Designing a minibinder against a Sushi domain-containing protein

The target is a Sushi domain-containing protein from Nematostella vectensis.

Target sequence: MACGVLASASKASPVPYKDVKCKQYPPPAHGQIVCERRDSSKDVHCRVSCNLYYDFEFLAAPDYICSDLDGKWSTQPAALTLPWPNCKIYTRGEPVP

Starting binder: NNVSEADTREVLSLVREPTETFEEDDEILRKLAAMDSPIVRILLPLFQEMIARRRAKAALLHQ

Here is the predicted structure of the unmutated complex.
Amino acid sequence: MACGVLASASKASPVPYKDVKCKQYPPPAHGQIVCERRDSSKDVHCRVSCNLYYDFEFLAAPDYICSDLDGKWSTQPAALTLPWPNCKIYTRGEPVP
Amino acid sequence: NNVSEADTREVLSLVREPTETFEEDDEILRKLAAMDSPIVRILLPLFQEMIARRRAKAALLHQ
């Protein structure tokens, strides 16, 4: 019986962001969003990150989840802000473009 | 139950506010660390990681 146990399913398939079915919020400014579908999952998992020397304006979720079933975003841990923040440079009280 | 929900709202308010300075970050961290709540136990390490990254990146800019 092939349950989640047979899931050599640690294997993830890249999903181009343009193909994610949930609302297409812009990727983070000065950053990027990378998405994947894990085997047997109806969800797409996306992670945001910032370019070198940039970091998020506020706490970003470690995992943004798009459900193919209802087309809605969620976060893990739950209840974090949607959509993700933009990135900016921090210089101890002097933001730099 | 009851405290957890109020704490959840307060935590979300704290972590969603953009900050400009490390002093503001430290103030948020202090407030989070003073709360005895399951949601803080999950979010505090994430917030600490973000603050540490910000400081490491600022240090690189001064090299």

Every binding outcome here is computed from a predicted structure, and nothing is measured.

1. The first mutant is R16I+E20M+E23I. In the starting binder, our incumbent, R16 grazes target F58 and T81, E20 grazes target R92, G93 and P95, and E23 has no steady contact. For this mutant, predicted binding deteriorates sharply. No reliable bound structure emerges, so the loss cannot be traced to any one of these charged-to-hydrophobic swaps.

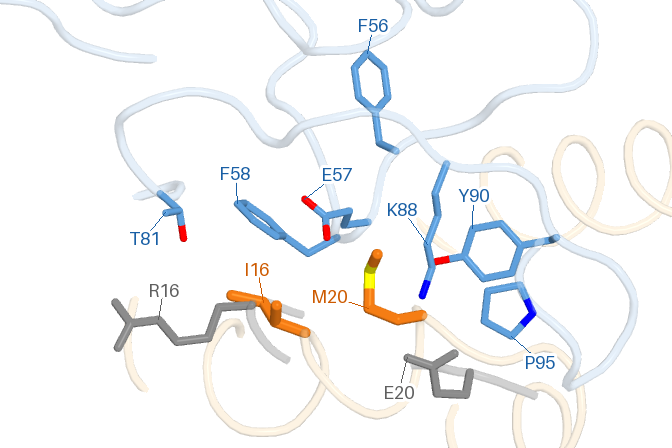
E20M and R16I laid onto the incumbent's pose near target F58, T81 and P95, with old side chains gray, new ones orange and target residues blue. Dashes in these pictures mark polar contacts in a single prediction; the text follows the consensus of the predictions, so the two can differ.

2. The binder is altered by T19I+L46Q+A58E. L46, on helix 3, rests against target L59, P62 and P77, while T19 brushes target E57 and Y90, and A58 brushes that same tyrosine. The predicted grip loosens greatly. The binding geometry is uncertain, but a polar glutamine facing a hydrophobic patch is one plausible cause.

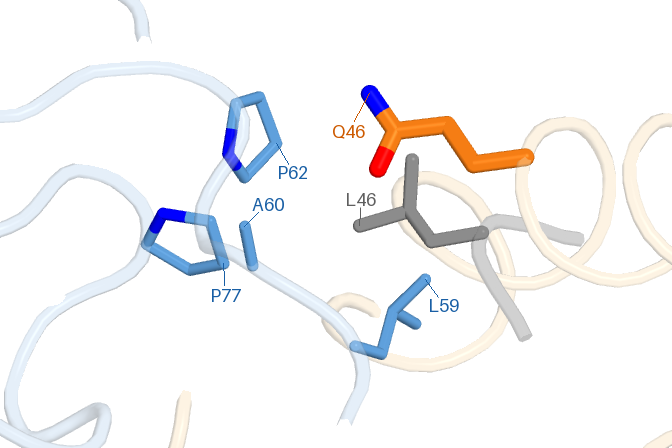
L46Q beside target L59, P62 and P77.

3. Consider F22W+L43M+L46Y+R53K. F22 lies against target R92, L43 against target P77 and L80, and L46 on its hydrophobic patch, while R53 forms a salt bridge with target D55. The prediction is much weaker binding than the incumbent's. No dependable pose results. Bulkier side chains may crowd the interface, though no single mutation is isolated.

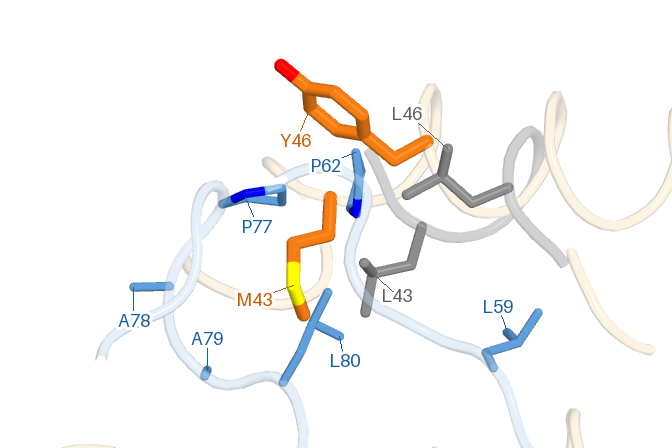
L46Y and L43M near target L59, P62, P77 and L80.

4. Next is F47L+R54H+L60I, all on helix 3. F47 skims target L59, and L60 meets target Y53. R54 lies against target D55 and Y90, hydrogen bonding to that tyrosine and to the backbone of target F56 and E57. The modelled interaction loses much of its strength, and the binder cannot be placed reliably. Histidine may be too short to reproduce arginine's hydrogen bonds.

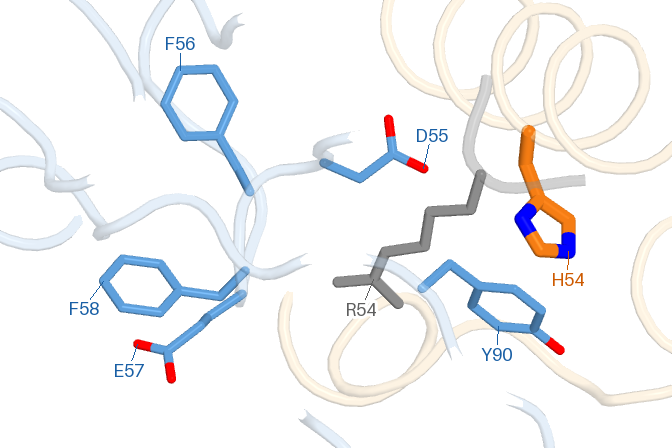
R54H among target D55, F56, E57 and Y90.

5. L46T changes only the leucine that covers target L59, P62 and P77. This mutant is expected to bind less tightly than the incumbent. Its pose is unresolved, but threonine is shorter and more polar than leucine and probably covers this nonpolar surface poorly.

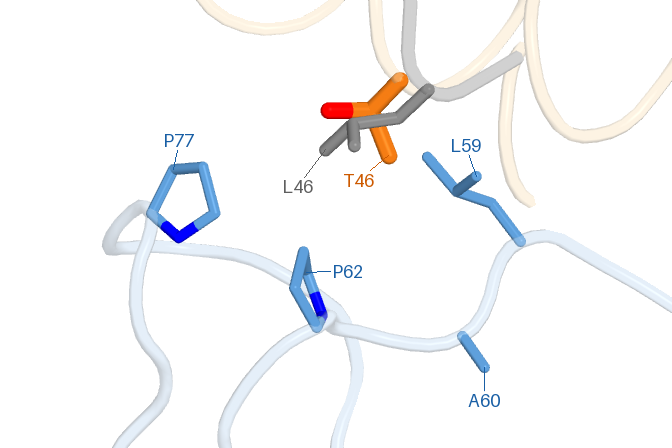
L46T facing target L59, P62 and P77.

6. E20D+F47L+R54E replaces two residues in light contact, along with the arginine that hydrogen bonds to target F56, E57 and Y90. Computed binding deteriorates greatly, with no trustworthy pose. A glutamate side chain cannot donate those hydrogen bonds and may be repelled by target D55, although the other mutations could contribute.

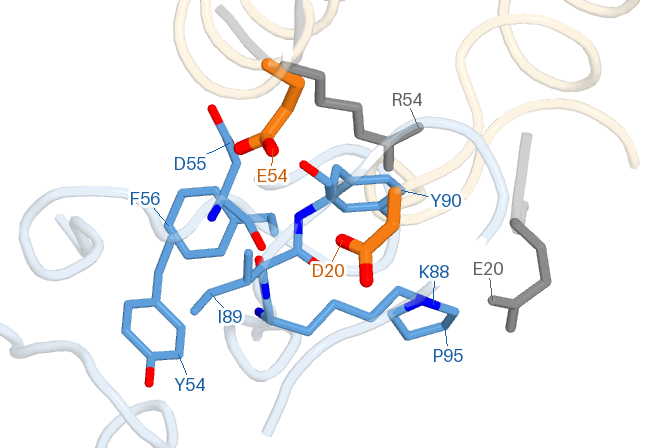
R54E and E20D laid onto the incumbent's pose near target D55, K88 and Y90.

7. The binder now receives L12K+E20S+L60D. L12, on helix 1, contacts target A79 and L80, E20 sits at the interface's edge, and L60 contacts target Y53. The predicted grip loosens. K12 retains only target A79, S20 settles against target P95, and D60 still meets target Y53. Putting charges in place of two leucines probably costs hydrophobic contact.

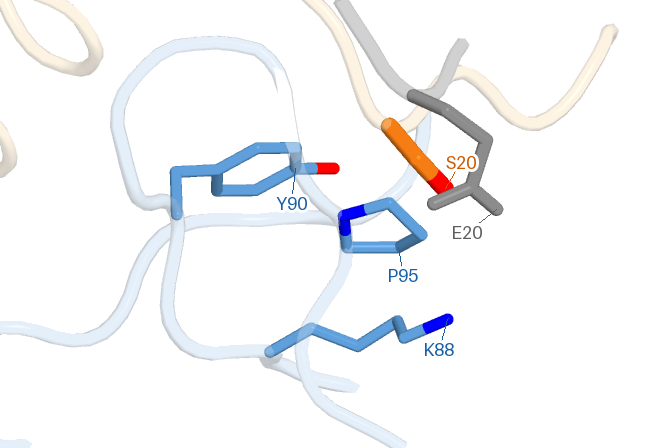
E20S near target K88, Y90 and P95.

8. In E20K+R53Y+K57R, the peripheral E20 changes together with R53 and K57, both salt-bridged to target D55. K57 also lies along target Y53 and Y54, hydrogen bonding to the latter's backbone. The prediction is far weaker binding. No clear pose is available, but disturbed charge pairing around target D55 is a reasonable suspect.

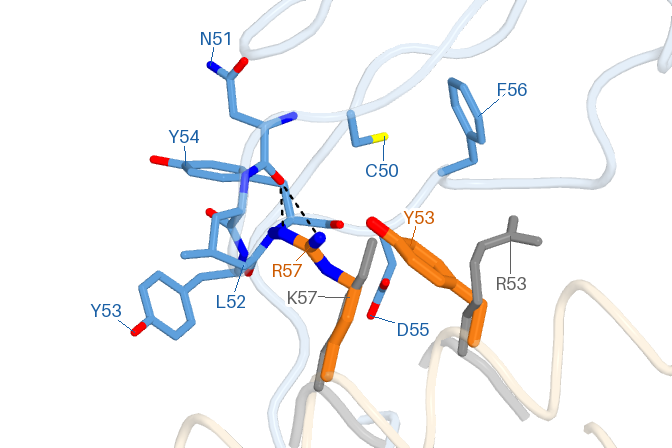
K57R and R53Y beside target Y53, Y54 and D55.

9. R16Q replaces the helix 1 arginine that only grazes target F58 and T81. The modelled interaction gains strength, and this mutant becomes the incumbent. Q16 nestles against both residues and hydrogen bonds to the backbone and side chain of target T81. Its shorter, neutral side chain can both donate and accept hydrogen bonds, which probably suits this site.

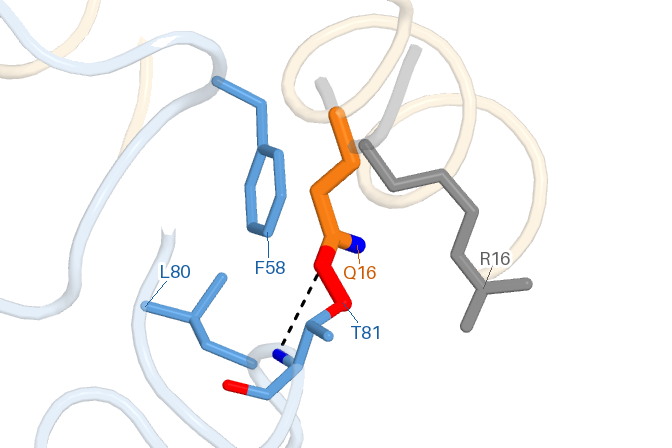
R16Q beside target F58, L80 and T81.

10. Take S13A+E17R+F47Y. Neither S13 nor E17 contacts the target steadily, and F47 skims target L59. This mutant is expected to bind more tightly, and all three mutations carry forward. A13 makes no steady contact, R17 brushes target E57 and F58, and Y47 still skims target L59. Such faint contacts do not explain the gain.

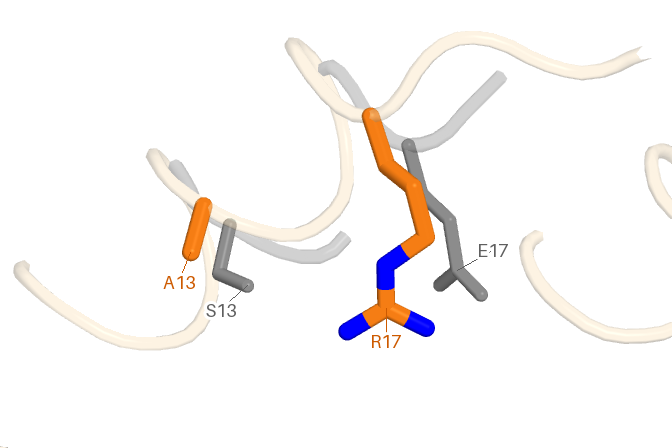
E17R and S13A, with no target residue close enough to draw.

11. L61R alters a leucine near the end of helix 3 that contacts target Y53 and T91. For this mutant, predicted binding deteriorates. R61 keeps target Y53 but trades target T91 for I89. A compact nonpolar side chain may fit here better than a long, charged one.

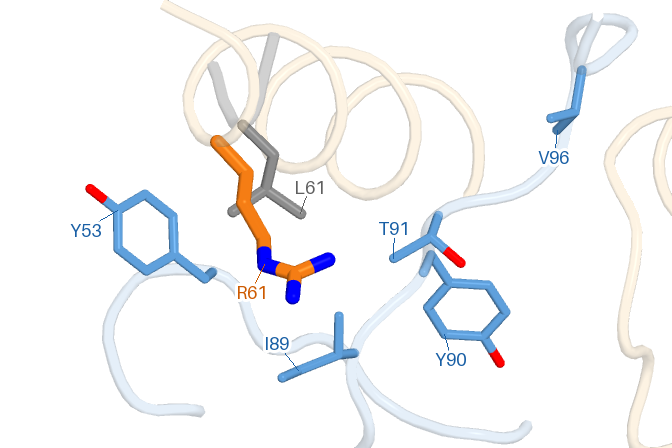
L61R near target Y53, I89 and T91.

12. The binder is altered by N1Q+E20S+L29E+L43F. N1 and L29 lack steady target contacts. In the current incumbent, E20 forms a salt bridge with target K88, and L43 contacts target P77. The predicted grip tightens, giving a new incumbent. F43 spans target P77 and L80, while S20 exchanges the salt bridge for contact with target P95 and a backbone hydrogen bond to target E94. Elsewhere, L61 loses target T91. The phenyl ring may cover the nonpolar surface better, but its contribution is not isolated.

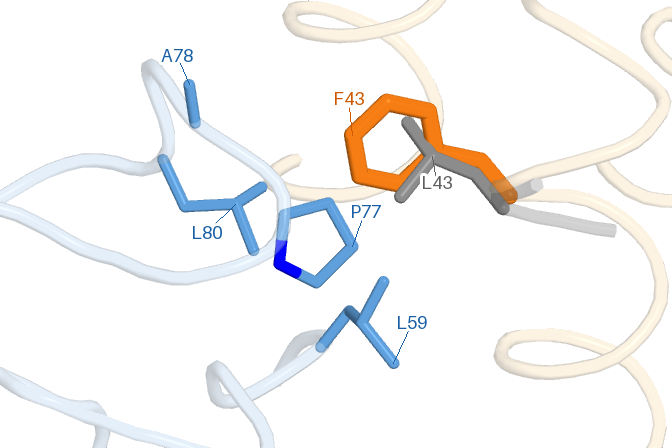
L43F beside target L59, P77 and L80.

13. Now consider L12V+F43Y+R54F. L12 contacts target A79 and L80, F43 contacts target P77 and L80, and R54 hydrogen bonds to target F56, E57 and Y90. The prediction is much weaker binding. V12 and Y43 keep their partners, and Y43 adds a hydrogen bond to the backbone of target A78. F54 touches target D55 and R92 but makes none of arginine's hydrogen bonds. That loss is the likeliest cause, though bonds around binder positions 19 to 21 also rearrange.

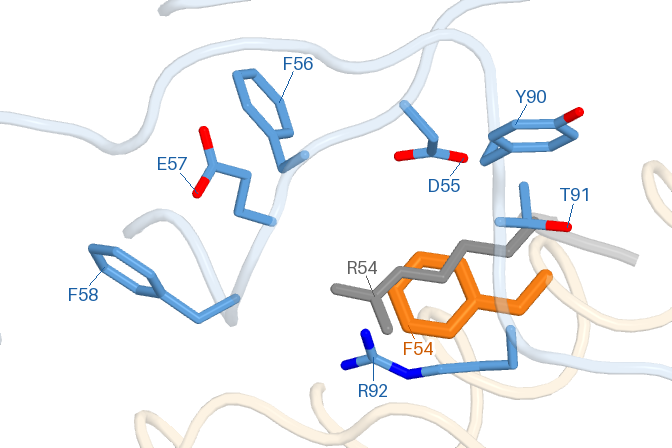
R54F among target D55, F56, E57, Y90 and R92.

14. The next mutant is V15M+S20M+I42M+K57G. V15 and S20 form backbone hydrogen bonds with target L59 and E94, respectively. I42 contacts target P77, and K57 engages target Y53, Y54 and D55. The modelled interaction loses considerable strength. M15 and M42 keep their packing, but both backbone bonds vanish, as does the bond from Q16 to the backbone of target T81. G57 merely grazes target Y53. Glycine removes the salt bridge and may destabilize helix 3, probably accounting for part of the loss.

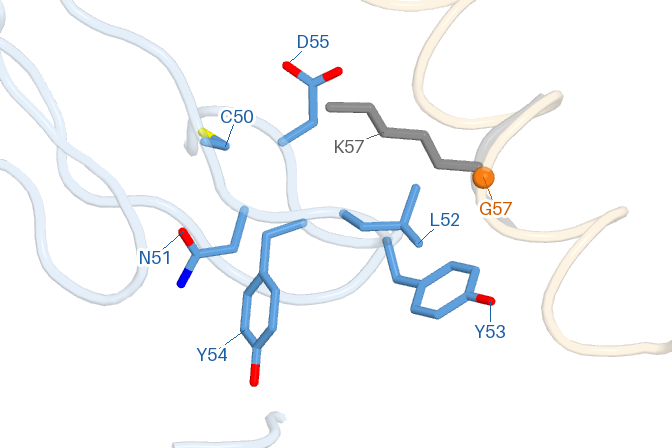
K57G beside target Y53, Y54 and D55.

15. D25S+I51V+A52R changes residues on helices 2 and 3 that have no steady target contact. This mutant is expected to bind more tightly and becomes the incumbent. The new residues also lack steady contacts. However, the backbone of T19 gains hydrogen bonds to target E57 and Y90, while L12 loses target L80 and S20 loses its bond to target E94. The benefit may be indirect, through a shift in how the binder sits.

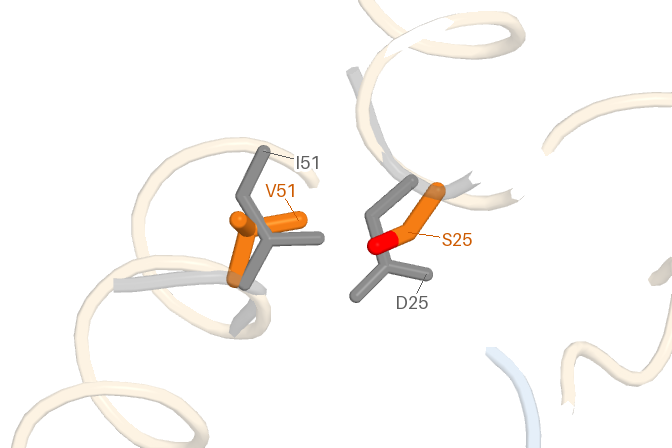
D25S and I51V, with no target residue close enough to draw.

16. R53Y alone replaces an arginine salt-bridged to target D55. Computed binding deteriorates sharply. The new tyrosine hardly reaches that aspartate and has no positive charge to offer it. This suggests that the salt bridge matters, and that its removal also hurts mutant 8.

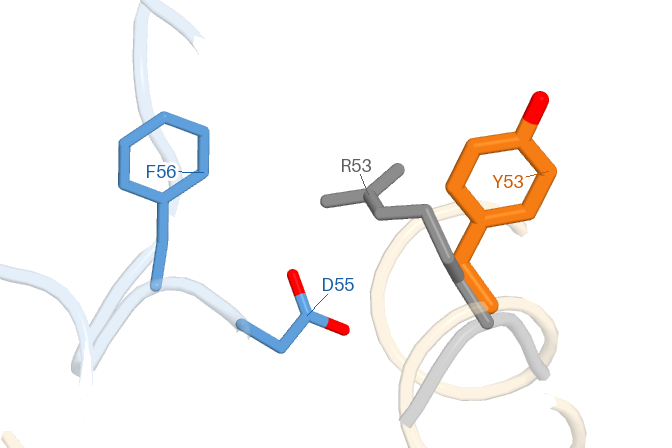
R53Y near target D55 and F56.

17. The binder is altered by L46V, at the leucine spanning target L59, P62 and P77. Its predicted grip loosens greatly. V46 keeps target L59 and P62 but misses target P77, and K57 loses its salt bridge with target D55. Since valine is also nonpolar, leucine's reach and shape appear to matter as well.

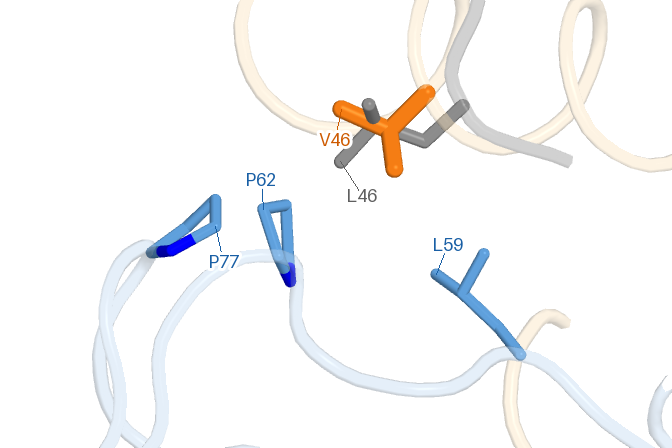
L46V facing target L59, P62 and P77.

The best design is mutant 15, which is predicted to bind far better than the starting binder and has a confidently modelled interface. It carries N1Q+S13A+R16Q+E17R+E20S+D25S+L29E+L43F+F47Y+I51V+A52R.

Final sequence: QNVSEADTREVLALVQRPTSTFEESDEIERKLAAMDSPIVRIFLPLYQEMVRRRRAKAALLHQ

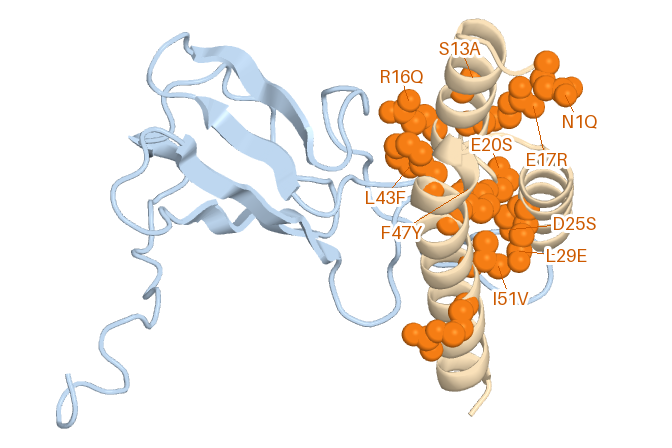
The final complex, with the target pale blue, the binder pale orange and side chains that differ from the start as orange spheres.

The predictions favor a binder whose helix 3 offers the target's loops both a hydrophobic face and a positively charged one. The hydrophobic face centres on leucine at position 46, against target L59, P62 and P77, flanked by I42, F43 and M50. On the charged face, R53 and K57 pair with target D55, and R54 donates hydrogen bonds to target F56, E57 and Y90. Beyond them, L60 and L61 rest against target Y53.

On helix 1, the predictions favor glutamine at position 16, bonding to target T81, which is the only gain traced to a single mutation. L12 and V15 supply nonpolar contacts nearby, and the backbones of V15 and T19 bond to the target. Phenylalanine at 43 and serine at 20 are supported only as members of a group.

The changes to avoid are shortening L46 or making it polar, replacing R53 with tyrosine, and putting arginine at 61. Every mutant that replaces R54 or K57 is also predicted to bind far worse, so both are best kept, although neither is tested alone.